Q: The target is a B30.2/SPRY domain-containing protein from teleost fish: MLGTVQYTPVTLDPNTADPFLALSDDLTSVIDSGRSQQLPDNPERFVSCGEMLGSRGFGSGRHTWDVEVGDNANWMVGVASRRAERKALVPACPGNGFWGVSLRDGEYEALESPSVPLPLREKLRGVRVQLDWDAGRVSFSDPADGAPLYTFRHPFAEEVYPYFCTTCESHPLRLVPVEVRIRVEDPTP

The starting design is a 66-residue minibinder: QKYRPREFELRFGESPDAFAEDGYVYYRLYKEGNYEIWLRWDTKTGEAYVLFDYDGEVIEKQVELQ

Co-folded model of the target and the binder:
């Protein structure tokens, strides 16, 4: 079924990035650099597993963004609570404030506790994240054909942020470009 | 009144001229001599402003991204 998806532009927040992660200058792509950078240990920074957040938290409404995963073989994509643990290594699951899907060791899973295998027939090149904060739902699908992957139901009580994790040193995760139009009256003579 | 309607199309995440600073992402939309038009997008709020910079004098207008 044909559908028009209305996207929310999302960028990566460098202040949350694990020191191993390297970001593009426009904050739309991330890769494990293989080296720990000398960065401040600010409270919002992840330090245990190549994790980071998007810049904007959502506390209402519906938001959609696509993540290009390409040939990256080790990733997690989803949303995380603003209160999610940043320093200690904890399982990425709803009980710890994470809702996502992952690829590890050739296996696709939903990040439940315990994890749930996803019955995919084809390799994913991208993941669409659809957050309906008001309805307490975050859904994952393949942007290539809209095929559903998994849906979490949770009555959200606080802001959630786009969530990314990768330990792949050869292929980045990338936010898929969002086309926008700007209309404005130029005040200059 | 001399108003000049302008319409710009851009793809977030595809512009080689985009840069980030202090929680904003900037895109140059137009340049003619000492006149530049920039989009300043607040990455934390999603709010957007168009900056009309004529020879260092800047006028800002809040816009909606569509």
């Amino acid at each position: 079924m044909l559908g028009t998806v209305q996207y929310t532009p999302v960028t990566l927040d460098p202040n949350t990035a694990d020191p191993f992660l390297a970001l593009s200058d426009d904050l739309t792509s991330v890769i494990d650099s293989g080296r720990s950078q000398q960065l401040p240990d600010n409270p919002e920074r992840f330090v245990s597993c190549g994790e980071m957040l998007g810049s904007r938290g959502f506390g209402s409404g519906r938001h959609t963004w696509d993540v290009e995963v390409g040939d990256n073989a080790n990733w997690m994509v989803g949303v995380a609570s603003r209160r999610a643990e940043r320093k200690a290594l904890v399982p990425a699951c709803p009980g710890n404030g994470f809702w996502g899907v992952s690829l590890r060791d050739g296996e696709y899973e939903a990040l439940e506790s315990p994890s749930v295998p996803l019955p995919l027939r084809e390799k994913l090149r991208g993941v669409r994240v659809q957050l309906d904060w008001d309805a307490g739902r975050v859904s994952f699908s393949d942007p290539a054909d809209g095929a559903p992957l998994y849906t979490f139901r949770h009555p959200f009580a606080e802001e959630v942020y786009p969530y990314f994790c990768t330990t792949c040193e050869s292929h980045p995760l990338r936010l898929v470009p969002v086309e926008v139009r700007i209309r404005v009256e130029d005040p200059t003579p | 009144q001399k108003y000049r309607p302008r319409e710009f199309e851009l793809r977030f995440g595809e512009s080689p001229d985009a840069f980030a600073e202090d929680g904003y992402v900037y895109y140059r939309l137009y340049k003619e001599g000492n006149y530049e038009i920039w989009l300043r997008w607040d990455t934390k709020t999603g709010e957007a402003y168009v900056l009309f910079d004529y020879d260092g004098e800047v006028i800002e207008k809040q816009v909606e991204l569509q």

How does it sit?

A: Its first strand pairs, backbone to backbone, with the target's C-terminal strand from Val178 to Asp186. Other binder side chains cover the target's Val180, Ile182, Val184 and Pro187, and reach its Pro9 and Thr11. All structures and outcomes here are computed rather than measured, so real binding may differ.

Q: Is the I59E variant predicted to bind worse than the starting design?

A: No, about equally. The binder's Ile59 rests against the target's Pro187, and glutamate keeps that contact, perhaps through its methylene groups. The change is not kept.

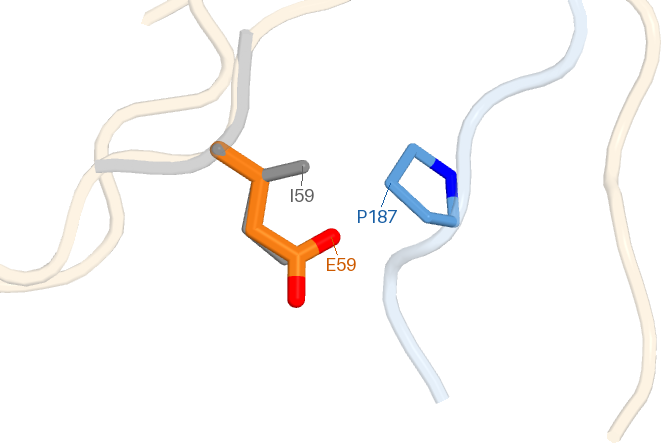
I59E beside the target's Pro187, with the old side chain gray, the new one orange and target residues blue. Throughout, dashed lines are the polar contacts of just the one model drawn; only those that persist from model to model count as bonds in the text.

Q: If we swap in A18K, does the predicted hold change?

A: Not really. The binder's Ala18, in a loop, only grazes the target's Asp26. Lysine makes no lasting contact, so its charge apparently finds no partner.

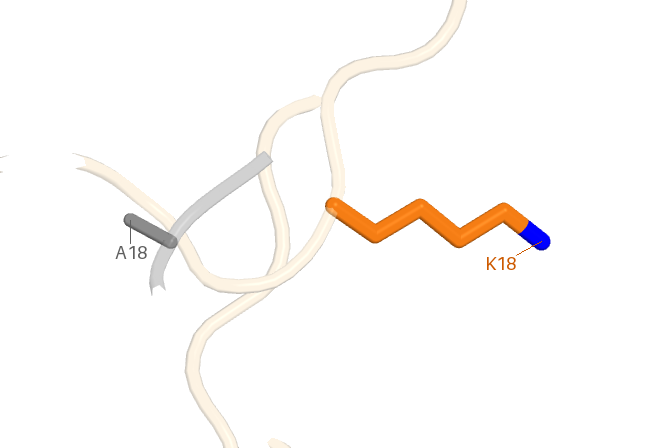
A18K, with the old binder laid onto the new pose and no target residue close enough to draw.

Q: True or false: F12Y would cost some binding.

A: True, predicted binding falls. The binder's Phe12 lies against the target's Pro9 and Val180. Tyrosine keeps the backbone bond to Val178 and touches Pro9 and Thr11, but leaves Val180. Its polar hydroxyl may suit this largely nonpolar spot poorly.

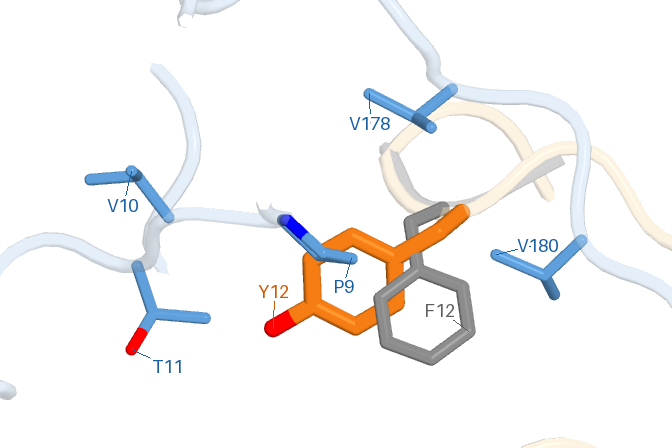
F12Y among the target's Pro9, Val10, Thr11, Val178 and Val180.

Q: Is L10F+I59E expected to bind worse?

A: No, it is equivalent. In the binder's first strand, Phe10 keeps leucine's contacts with the target's Val180 and adds Ile182, while Glu59 still meets Pro187. But the binder's Leu29 loses Ile182, so the ring may just trade one contact for another.

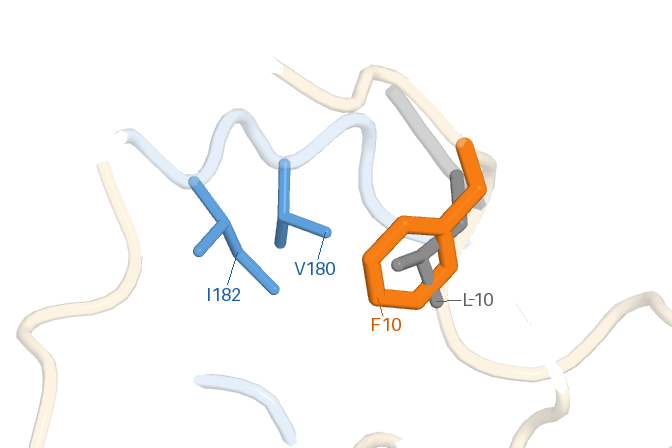
L10F beside the target's Val180 and Ile182.

Q: With A20L, does the modelled grip differ?

A: It stays much the same. Alanine in the binder's second strand already touches the target's Leu27, and the larger leucine reaches no further partner.

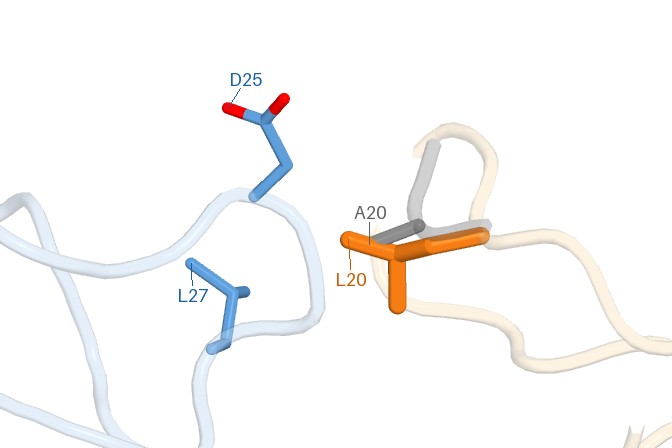
A20L near the target's Asp25 and Leu27.

Q: True or false: K44T+F52M would weaken binding.

A: True, in the prediction. The binder's loop residue 44 only brushes the target's Ser55 and Arg56 either way. Phe52, in the binder's fifth strand, spans the target's Val184, Asp186 and Pro187; methionine misses Pro187, as the binder's Ile59 now does too. Losing the ring is the likelier cause, though the changes come together.

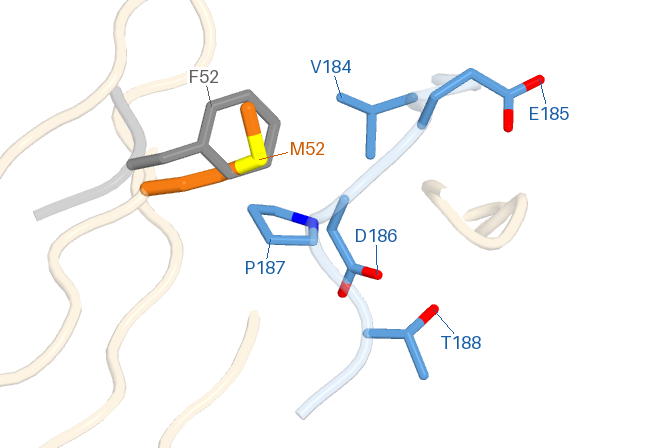
F52M beside the target's Val184 through Thr188.

Q: Is A20R a worse binder in the model?

A: No, it is comparable. Arginine touches the target's Leu27, as alanine does, and forms no salt bridge with the nearby aspartates. This binder position seems tolerant of both size and charge.

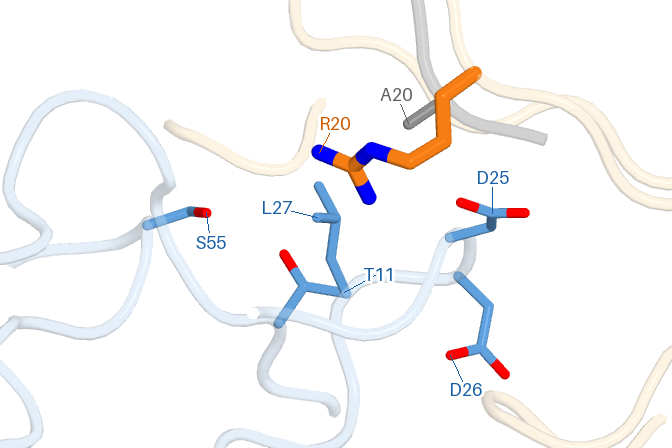
A20R with the target's Thr11, Asp25, Asp26, Leu27 and Ser55.

Q: If we swap in Y35F+K44I, is the hold any different?

A: Yes, it is predicted to loosen. The binder's Tyr35, in its fourth strand, hydrogen-bonds to the target's Asp186 and Thr188. Phenylalanine lacks the hydroxyl and only rests against Thr188. Ile44, like lysine, scarcely reaches the target. The lost hydrogen bonds plausibly explain the drop, but K44I may contribute.

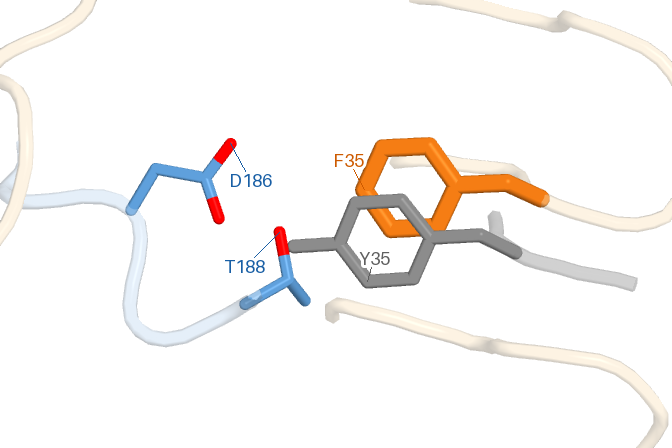
Y35F beside the target's Asp186 and Thr188.

Q: True or false: R6E would cost binding.

A: True, and the predicted loss is large. The binder's Arg6 forms a backbone bond with the target's Val184 and a salt bridge with Asp186. With glutamate, the model cannot place the binder reliably, so new contacts are unknown. Repulsion from Asp186 is a reasonable inference.

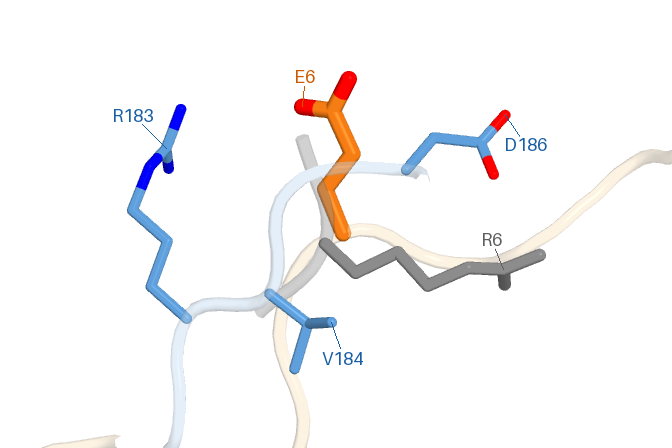
R6E with the target's Arg183, Val184 and Asp186.

Q: Is R4H+T43H predicted to be worse?

A: No, about level. The binder's His4 keeps the backbone bond to the target's Asp186 but loses arginine's salt bridge. In a binder loop, Thr43 merely touches the target's Thr11, whereas His43 hydrogen-bonds to Thr11 and Ser55. These effects may cancel, or both may be small.

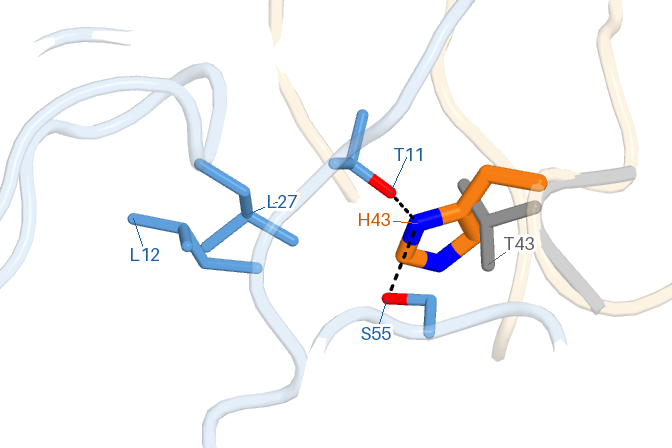
T43H near the target's Thr11, Leu12, Leu27 and Ser55.

Q: Does swapping in K2S+F52I alter the hold?

A: Yes, the model expects it to weaken. The binder's residue 2 has no stable target contact before or after. Ile52 touches the target's Pro187 but gives up Val184 and Asp186, suggesting that a short, branched side chain cannot cover what the ring does.

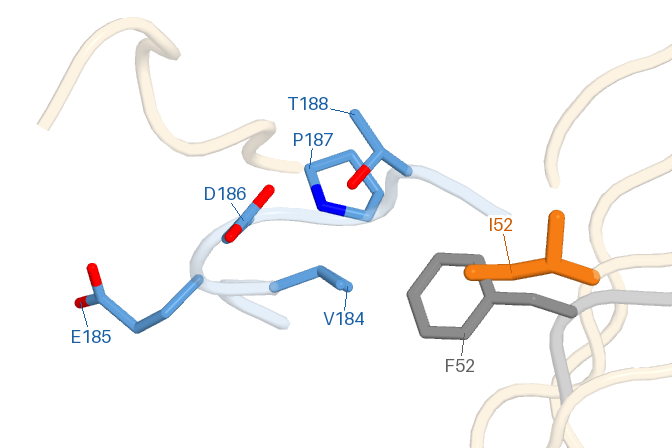
F52I beside the target's Val184 through Thr188.

Q: True or false: F52R would reduce binding.

A: True, predicted binding drops sharply. The binder's Arg52 hydrogen-bonds to the backbone of the target's Glu185, but the packing against Val184, Asp186 and Pro187 is gone. A flexible, charged group seems a poor substitute for a flat, nonpolar face. The starting design remains the best design so far.

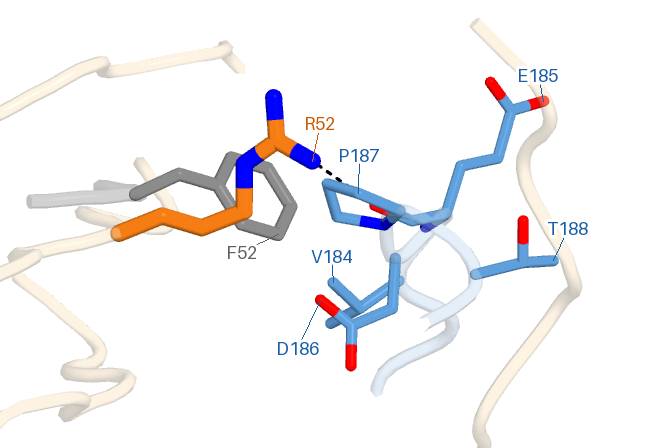
F52R beside the target's Val184 through Thr188.

Q: Is W41Y expected to bind worse?

A: No, better. Trp41, in the binder's fourth strand, lies across the target's Pro9, Val10 and Thr11. Tyrosine packs against Pro9 alone but hydrogen-bonds to its backbone, and that well-placed bond may outweigh the lost bulk. The binder's Phe12 also shifts from Val180 to Thr11, so leaving Val180 cannot alone explain the F12Y result. This becomes the best design so far.

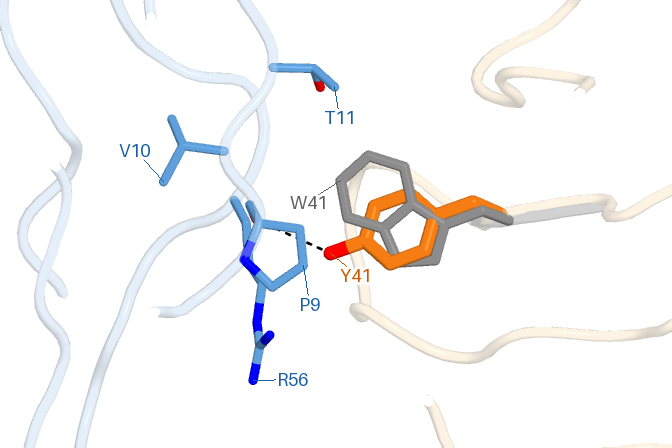
W41Y with the target's Pro9, Val10, Thr11 and Arg56.

Q: If we add F12M+Q66E to that design, does it hold differently?

A: Yes, it is predicted to hold better. The binder's Met12 keeps the target's Pro9 and the backbone bond to Val178, and trades packing on Thr11 and Val178 for Val180; a flexible nonpolar chain may fit more easily here. At the binder's C-terminus, Glu66 retains glutamine's contacts with the target's Arg181 and adds a salt bridge to Arg183. Either change could be responsible, and both carry forward.

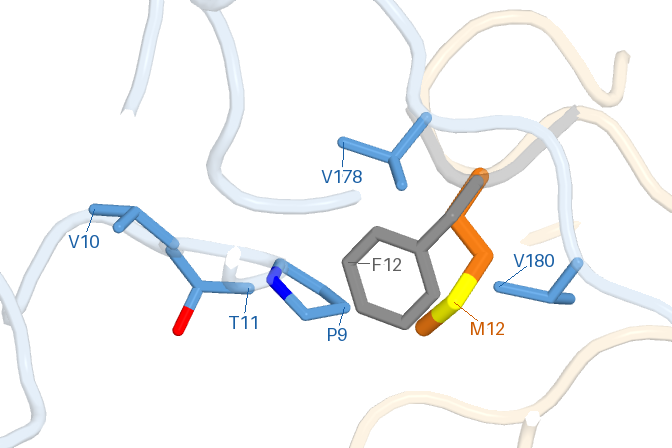
F12M among the target's Pro9, Val10, Thr11, Val178 and Val180.

Q: True or false: R4H+E66Q would cost the best design so far some binding.

A: False, predicted binding is retained. The binder's Arg4 here makes only a backbone bond to the target's Asp186; histidine keeps it and adds packing and a hydrogen bond. Gln66 loses the salt bridge to Arg183. That bridge may be dispensable, or His4 may compensate. Neither change is kept.

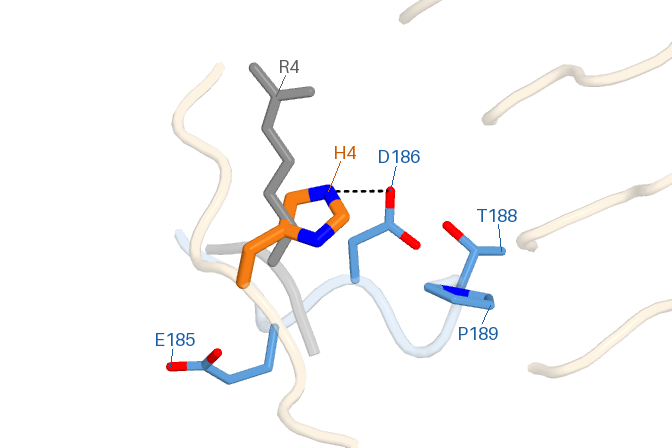
R4H near the target's Glu185, Asp186, Thr188 and Pro189.

Q: Which design comes out best overall?

A: W41Y+F12M+Q66E, predicted to bind far better than the start, with a confidently modelled interface: QKYRPREFELRMGESPDAFAEDGYVYYRLYKEGNYEIWLRYDTKTGEAYVLFDYDGEVIEKQVELE

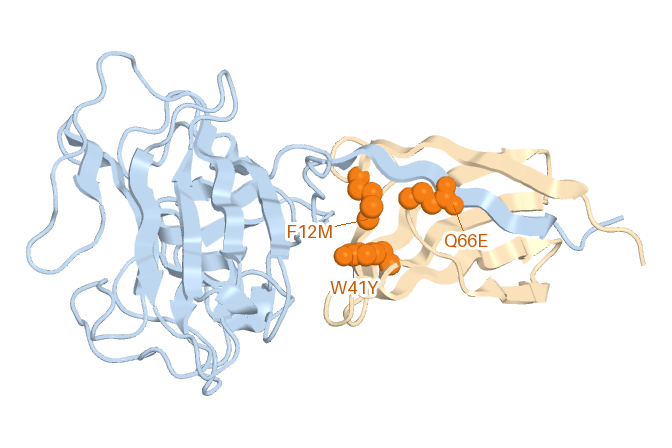
The whole final complex, target pale blue and binder pale orange, with side chains that differ from the start as orange spheres.

Q: What does this target want from a binder?

A: The predictions favor a strand paired along the target's Val178 to Asp186, with nonpolar side chains covering Val180, Ile182 and Val184. At one end, they favor the binder's Arg6 against the target's Asp186, Phe52 across Val184 and Pro187, and probably the Tyr35 hydroxyl toward Asp186 and Thr188. At the other, they favor Tyr41 bonding to the backbone of the target's Pro9. Flexible, nonpolar Met12 and acidic Glu66 are favored as a pair, their separate shares unresolved.

They argue against an acid at binder position 6, tyrosine at 12, and replacing the ring at 52, especially with arginine. Binder positions 18, 20 and 59 tolerate the changes tried, and extra bulk or charge there brings no predicted gain.